Client: How does this nanobody sit on its target, a helix-turn-helix transcriptional regulator from Micrococcales?

Target: MPDSSTTPRGRTGRGDAPSPIRCHLDEVLAARGMTLTELSREAGISVTNLSLLKNNHVRAIRYSTLEALCRVLDCQPGDLLTHLADGEDPA

Starting nanobody: EVQLVESGGGVVQPGGSLRLSCVASRIIPNLDYAAWYRQTPGNQRDWLATIFPSGMIAYADSVKGRFTVSRDNAKNTVYLQMNSLRPEDTALYYCRDPNRDYWGQGTLVTVSS

The two are predicted to dock like this:
Amino acid sequence: MPDSSTTPRGRTGRGDAPSPIRCHLDEVLAARGMTLTELSREAGISVTNLSLLKNNHVRAIRYSTLEALCRVLDCQPGDLLTHLADGEDPA
Amino acid sequence: EVQLVESGGGVVQPGGSLRLSCVASRIIPNLDYAAWYRQTPGNQRDWLATIFPSGMIAYADSVKGRFTVSRDNAKNTVYLQMNSLRPEDTALYYCRDPNRDYWGQGTLVTVSS
Repeated sequence: MPDSSTTPRGRTGRGDAPSPIRCHLDEVLAARGMTLTELSREAGISVTNLSLLKNNHVRAIRYSTLEALCRVLDCQPGDLLTHLADGEDPA
Repeated sequence: EVQLVESGGGVVQPGGSLRLSCVASRIIPNLDYAAWYRQTPGNQRDWLATIFPSGMIAYADSVKGRFTVSRDNAKNTVYLQMNSLRPEDTALYYCRDPNRDYWGQGTLVTVSS
């Protein structure tokens, strides 16, 4: 069984390559006038985990984490996470 | 290629109004997530307002109550209605697509008597 995932190029892996899923936590924080530290306290999520999320260093997000973020920030999941589609003009 | 085009800037007296438009090119097929910024010479761009995909809109305190964001998805356009303009609103105004981090070229607003 060939599994090319065992020999990744050095630019692939957790947090190393651009993700087609974009996290906009910084934009929502600015919209609510809230710091990352305040969000950590209100949502019960460590600052380390929030920093990984806002910098696109995560491969997954638990629904419980997403719910807490949406509740504290008064937003929808689609405000926090968007998909960057391959609809660009041909070069 | 230009991805975002702002228009509607000009010269207006204090207390006047202008409506800015931001039209997205076809490489941004659905501009439902957009932000407005402004810049004066020698300063960084100041955030003014964001309209999020859900339709949530947020404003900076300096413009809340005077500026209104709206969008027309059929025209792939986002608007900034600016009322009760003051001389300190004089700046180059930019539209941004936060999803792609694209910026327009800006449209100049001058508020003077």

Consultant: All structures and binding outcomes here come from computation, not experiment. Numbering runs sequentially along each chain, without an antibody scheme.

In CDR1, Tyr33 hydrogen-bonds to target His24 and rests against it and Thr82. In CDR2, Phe52 lies against the target's helical residues Glu27, Val28, Ala31 and Asp79. Pro53 touches target Asp79, Ser54 hydrogen-bonds to it, and Ala58 meets target Ala31. In CDR3, Arg96 forms a salt bridge with target Glu27, Asn99 hydrogen-bonds to target Arg22 and Thr82, and Arg100 leans on target Leu84. This design is our initial reference.

Client: Does changing serine 54 to arginine enhance binding?

Consultant: No, predicted binding falls sharply. Serine touches target Gln76 and hydrogen-bonds to Asp79 through both backbone and side chain. The mutant has no reliable pose. Arginine could complement the aspartate's charge, but is probably too long for this close fit.

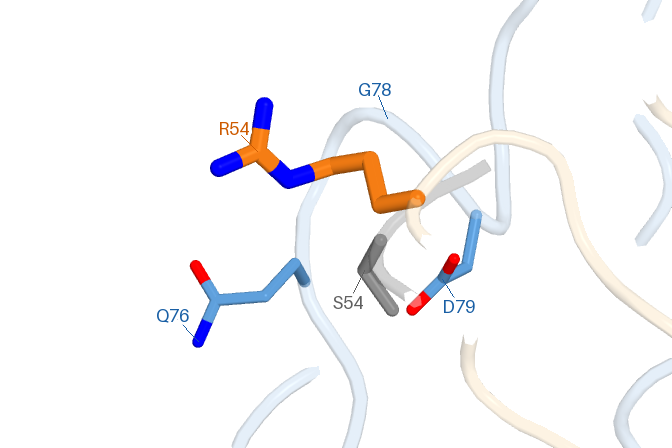
Serine 54 to arginine near target Gln76, Gly78 and Asp79, with the old side chain gray, the new one orange and target residues blue. These views use one predicted model apiece and draw its polar contacts as dashes; some don't hold up in repeat predictions, and the text doesn't count them.

Client: What happens with isoleucine 27 to leucine, in CDR1?

Consultant: Predicted binding stays put. Neither side chain keeps hold of the target. Binder Asn99 gains a hydrogen bond to target His24, without evident benefit, so isoleucine stays.

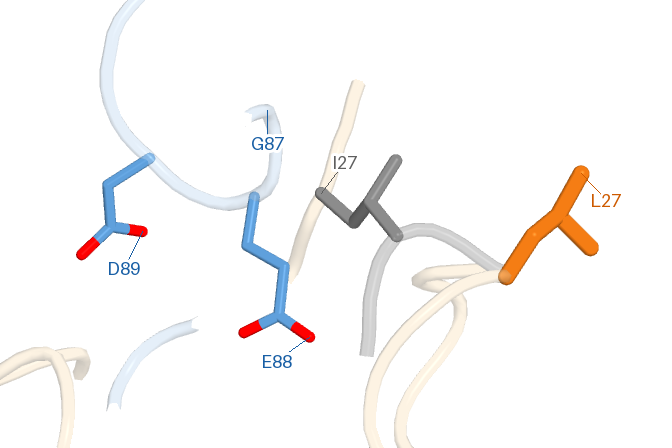
Isoleucine 27 to leucine, with target Gly87, Glu88 and Asp89.

Client: Should tyrosine 33 to asparagine bind worse than the reference?

Consultant: Yes, it is predicted to be far worse, with no dependable pose. Asparagine can hydrogen-bond, but presumably cannot replace the broad ring lying against target His24 and Thr82.

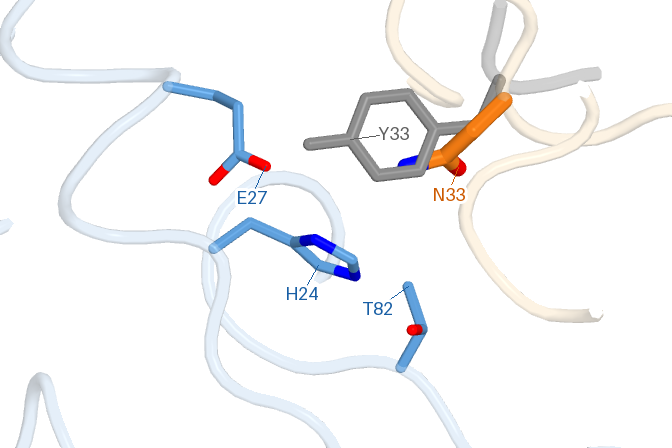
Tyrosine 33 to asparagine, with target His24, Glu27 and Thr82.

Client: Does asparagine 99 to arginine improve binding?

Consultant: Yes, predicted binding improves. The backbone hydrogen bond to target Arg22 survives, while packing against Thr82 replaces the hydrogen bond to it. Neighboring binder Pro98 gains a backbone hydrogen bond to target Arg22 and contact with Glu27, suggesting a better-seated loop. This mutant becomes the reference.

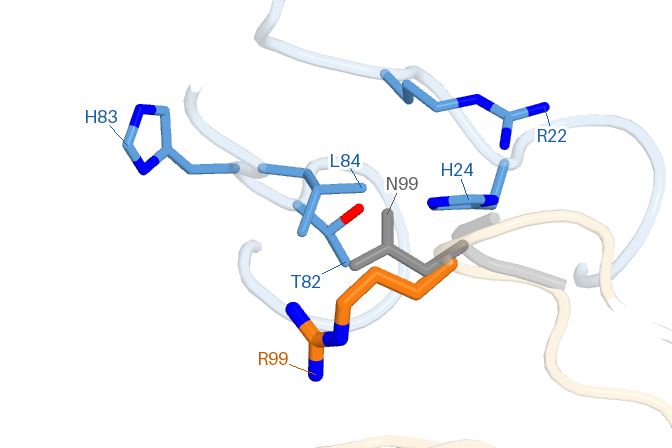
Asparagine 99 to arginine, with target Arg22, His24, Thr82 and Leu84.

Client: What does tyrosine 102 to isoleucine do?

Consultant: Binding likely stays level. This CDR3 tyrosine only grazes target Asp89, and isoleucine makes no lasting contact, so little seems at stake. Tyrosine remains.

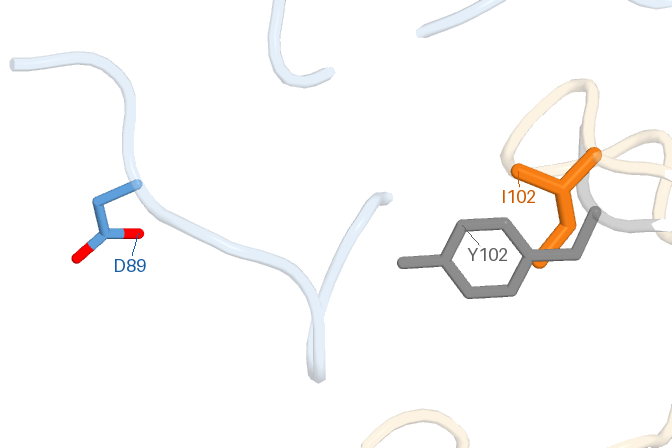
Tyrosine 102 to isoleucine, with target Asp89.

Client: Would arginine 100 to serine be weaker than the reference?

Consultant: Yes, weaker in the prediction. Arginine lies against target Leu84, whereas the short serine just brushes Arg22. Binder Arg96 also loses its salt bridge to target Glu27, so the effect may spread along the loop.

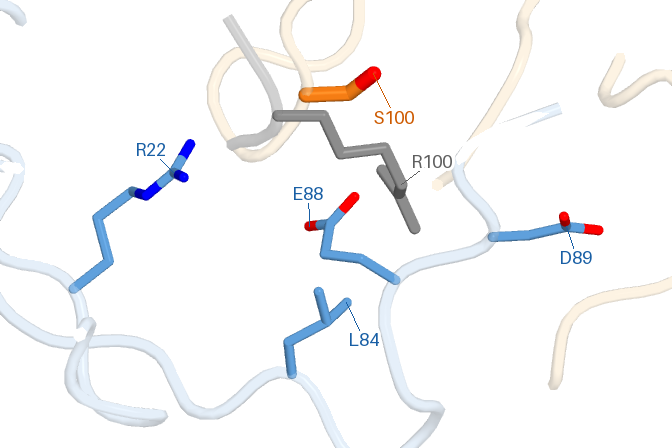
Arginine 100 to serine, with target Arg22, Leu84 and Glu88.

Client: Does isoleucine 27 to tyrosine strengthen binding?

Consultant: No, predicted binding is essentially unaltered. Tyrosine reaches target Glu88, Asp89 and Pro90, where isoleucine has no stable contact. This stretch near the chain's end may be too mobile to reward packing. The reference stands.

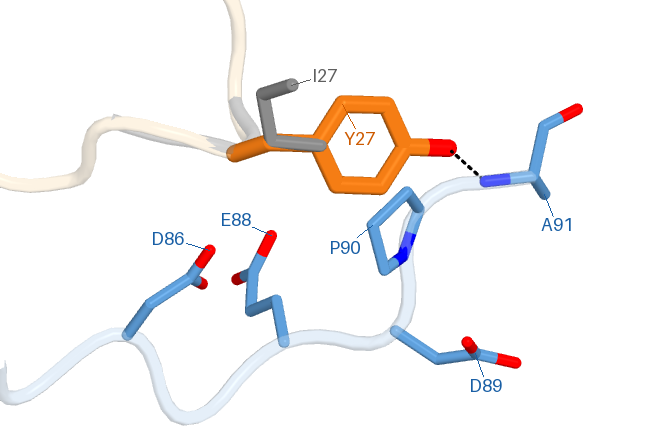
Isoleucine 27 to tyrosine near target Glu88, Asp89 and Pro90, with the old binder laid onto the new pose.

Client: What happens with proline 53 to glycine?

Consultant: Binding likely drops steeply, and no convincing pose emerges. Proline only skims target Gly78, Asp79 and Thr82, so its contacts hardly explain this. Its rigidity may hold binder Phe52 and Ser54 in place, which flexible glycine would not.

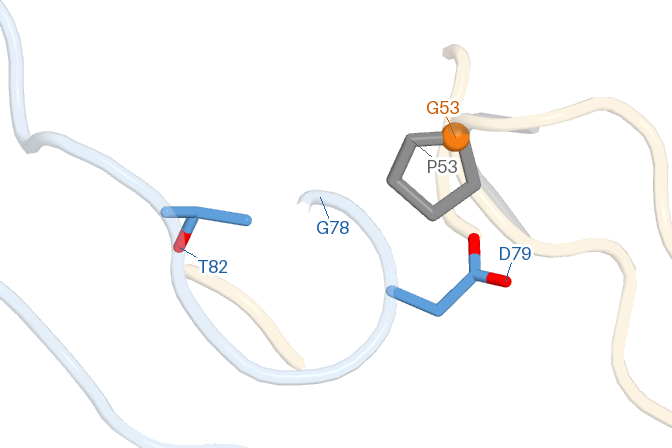
Proline 53 to glycine, with target Gly78, Asp79 and Thr82.

Client: Should methionine 56 to leucine, in CDR2, bind worse?

Consultant: Yes, the prediction puts it below the reference. Methionine touches target Cys75, while leucine meets Arg32 instead. The shorter, branched side chain may fit this surface less well.

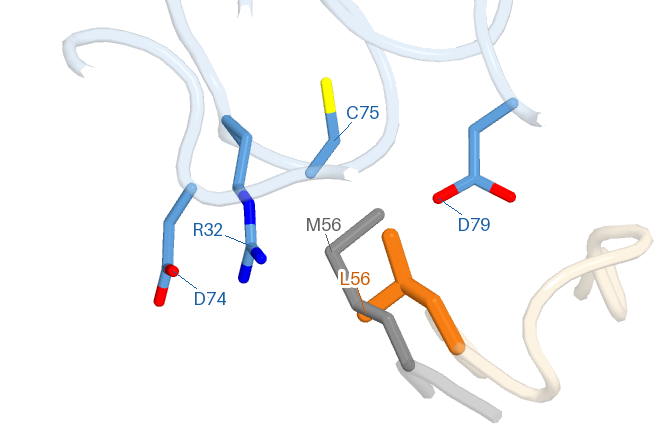
Methionine 56 to leucine, with target Arg32 and Cys75.

Client: Does methionine 56 to tryptophan enhance binding?

Consultant: Yes, predicted binding rises. Tryptophan keeps the contact with target Cys75 and adds Val28, Ala31 and Arg32. Its broad rings plausibly cover the nonpolar patch between the helix and the loop. This is now the reference.

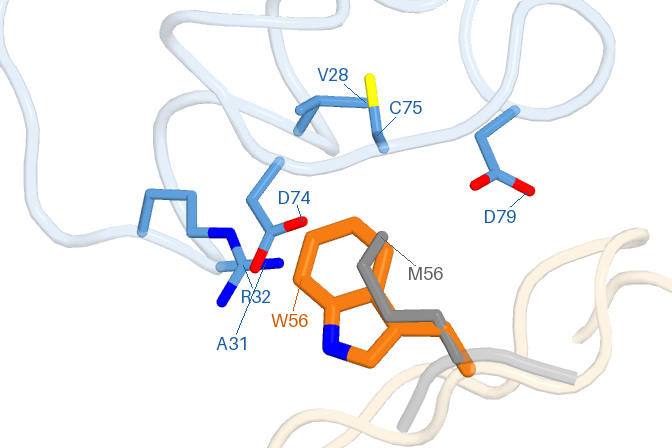
Methionine 56 to tryptophan, with target Val28, Ala31, Arg32 and Cys75.

Client: What becomes of binding with tryptophan 56 to lysine?

Consultant: It likely falls a long way. Lysine trades that packing for a salt bridge to target Asp74 and a hydrogen bond to its backbone. Binder Tyr33 gains a hydrogen bond to the backbone of target Asp79, and binder Tyr37 and Thr50 bond to target Glu27. These polar gains apparently cannot repay uncovering the patch.

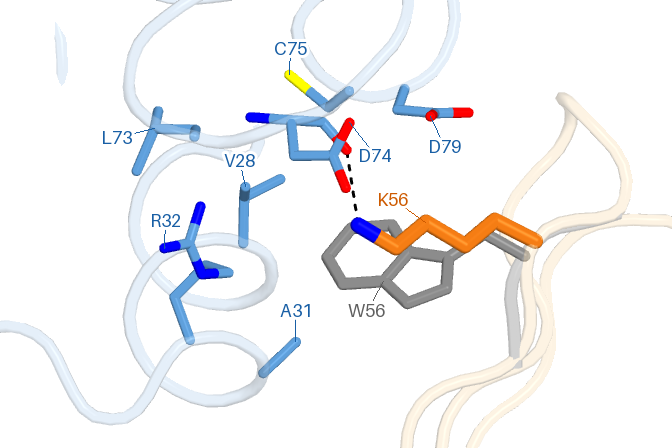
Tryptophan 56 to lysine, with target Val28, Ala31, Arg32, Asp74 and Cys75.

Client: Would phenylalanine 52 to leucine fall below the reference?

Consultant: Yes, far below in predicted binding, with no trustworthy pose. Leucine is hydrophobic too, but probably lacks the flat area to span target Glu27, Val28, Ala31 and Asp79.

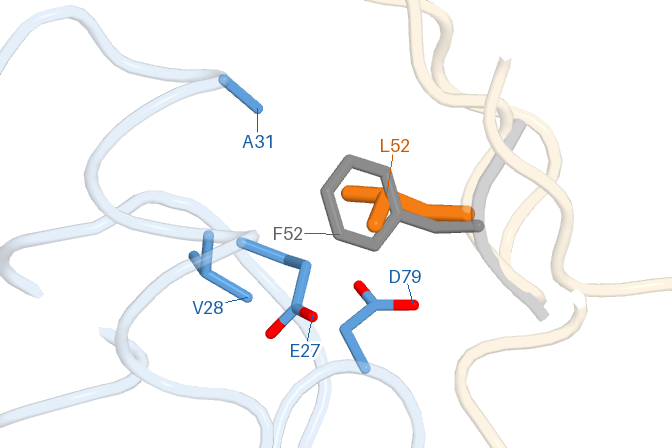
Phenylalanine 52 to leucine, with target Glu27, Val28, Ala31 and Asp79.

Client: Does arginine 100 to glutamate help binding?

Consultant: No, it reduces predicted binding. In the current reference, arginine both rests on target Leu84 and forms a salt bridge with Glu88. Glutamate loses both and puts a negative charge near Glu88, which probably repels it.

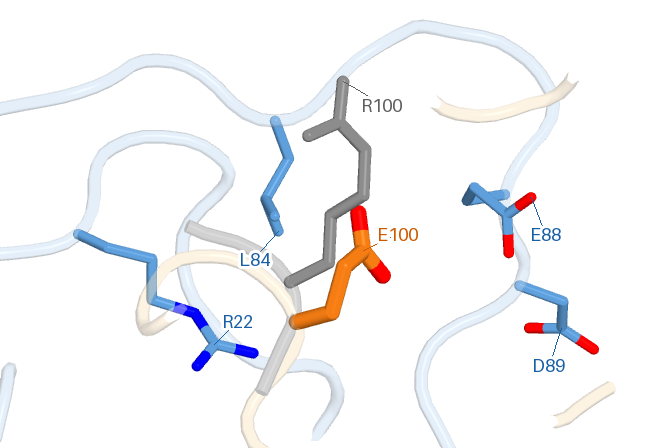
Arginine 100 to glutamate, with target Leu84, Glu88 and Asp89.

Client: What happens with tryptophan 56 to histidine?

Consultant: Binding likely declines sharply. The smaller, more polar ring holds none of tryptophan's contacts, and the pose shifts. Binder Tyr37 and Thr50 hydrogen-bond to target Glu27 and binder Arg96 pairs with target Asp26, while binder Pro53 leaves target Gly78. Again, polar gains seem a poor substitute for packing.

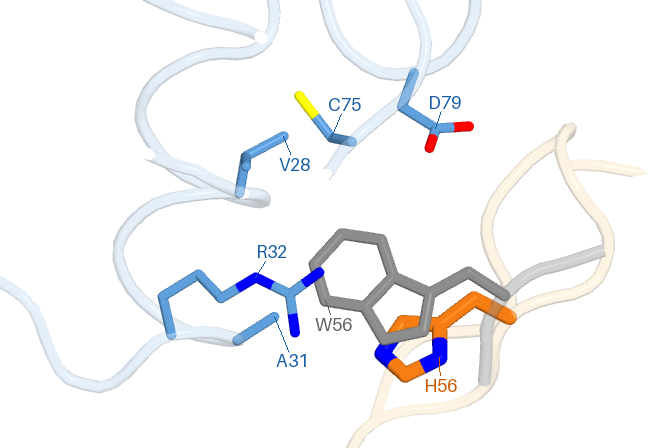
Tryptophan 56 to histidine, with target Val28, Ala31, Arg32 and Cys75.

Client: Should arginine 100 to proline bind less well?

Consultant: Yes, it is expected to trail the reference. Proline still touches target Leu84 but cannot pair with Glu88. Binder Arg99 also loses its backbone hydrogen bond to target Arg22, perhaps because proline constrains the loop.

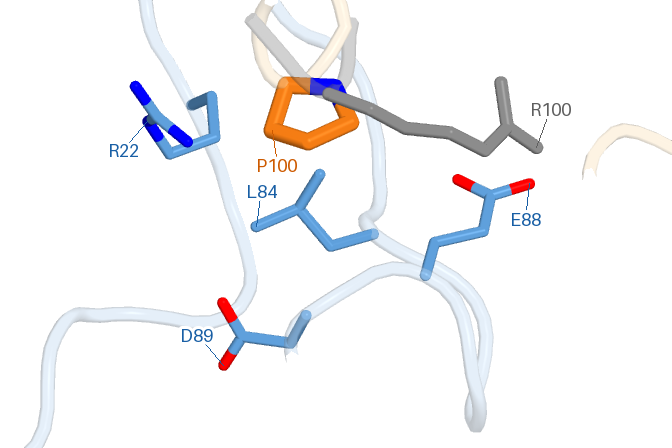
Arginine 100 to proline, with target Arg22, Leu84 and Glu88.

Client: Does tyrosine 33 to phenylalanine enhance binding?

Consultant: Yes, predicted binding improves. In the reference, tyrosine lies against target His24 and Thr82 but no longer makes its starting hydrogen bond. Phenylalanine keeps both contacts and adds Glu27, so shedding the hydroxyl may let the ring settle closer. This mutant becomes the reference.

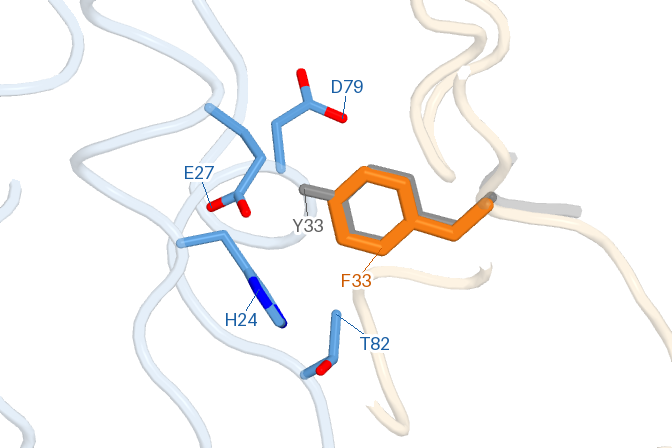
Tyrosine 33 to phenylalanine, with target His24, Glu27 and Thr82.

Client: What does phenylalanine 52 to isoleucine do?

Consultant: Binding likely drops heavily, and the pose is uncertain. As with leucine, a branched aliphatic side chain seems unable to replace the ring across target Glu27, Val28, Ala31 and Asp79.

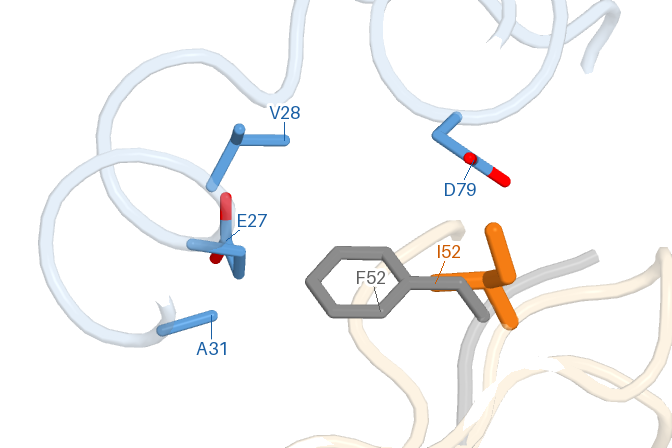
Phenylalanine 52 to isoleucine near target Glu27, Val28, Ala31 and Asp79, with the mutant laid onto the earlier design's pose.

Client: Would phenylalanine 52 to tyrosine be worse than the reference?

Consultant: Yes, predicted binding is much worse. The ring still meets target Val28, Ala31 and Asp79, and now hydrogen-bonds to the backbone of Glu27. However, binder Trp47 loses contact with target Ala30, and binder Pro98 with target Glu27. Accommodating the hydroxyl may push the surrounding interface apart.

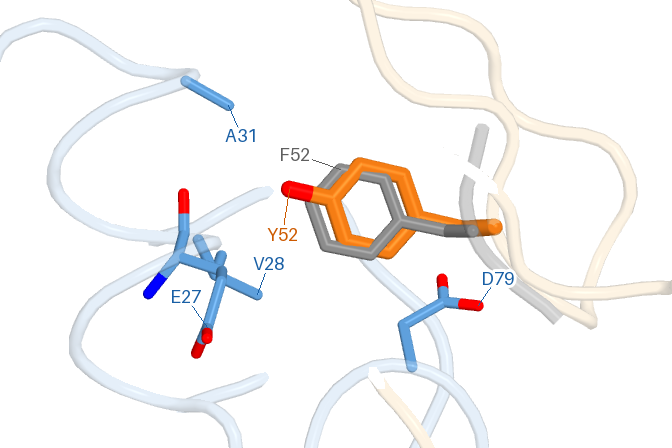
Phenylalanine 52 to tyrosine, with target Glu27, Val28, Ala31 and Asp79.

Client: Which design comes out best overall?

Consultant: The one combining asparagine 99 to arginine, methionine 56 to tryptophan and tyrosine 33 to phenylalanine. It is predicted to bind far better than the start, with a confidently modelled interface.

Final nanobody: EVQLVESGGGVVQPGGSLRLSCVASRIIPNLDFAAWYRQTPGNQRDWLATIFPSGWIAYADSVKGRFTVSRDNAKNTVYLQMNSLRPEDTALYYCRDPRRDYWGQGTLVTVSS

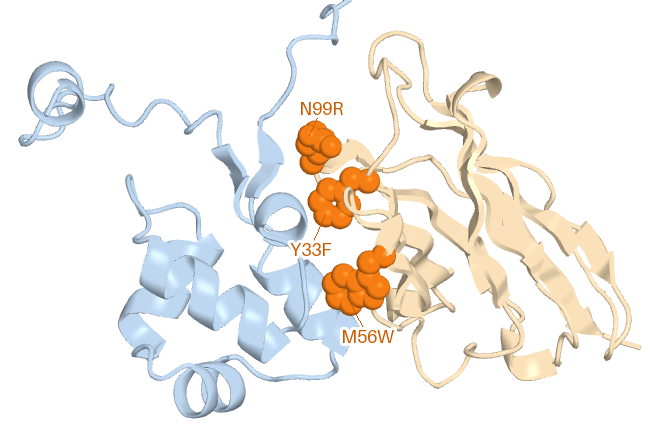
The whole final complex, with the target pale blue, the binder pale orange and side chains that differ from the start as orange spheres.

Client: What does this target want from a binder?

Consultant: The predictions favor an aromatic core closely fitted to the target. Binder Phe33 covers target His24, Glu27 and Thr82, binder Phe52 spans target Glu27, Val28, Ala31 and Asp79, and binder Trp56 reaches from target Val28, Ala31 and Arg32 to Cys75. The binder's framework Trp47 adds contact with target Ala30 and Ala31. In CDR2, the predictions also favor rigid Pro53 and small Ser54, which hydrogen-bonds to target Asp79.

In CDR3, they favor long, positive side chains: Arg99 lies along target Thr82 and Leu84, while Arg100 pairs with target Glu88 and the unchanged Arg96 with target Glu27. The changes tried at binder positions 27 and 102 make little difference.

They disfavor shrinking the core rings, a hydroxyl on binder position 52, glycine at 53, a long side chain at 54, and losing or reversing the charge at 100. Extra hydrogen bonds and salt bridges are not predicted to make up for lost core packing.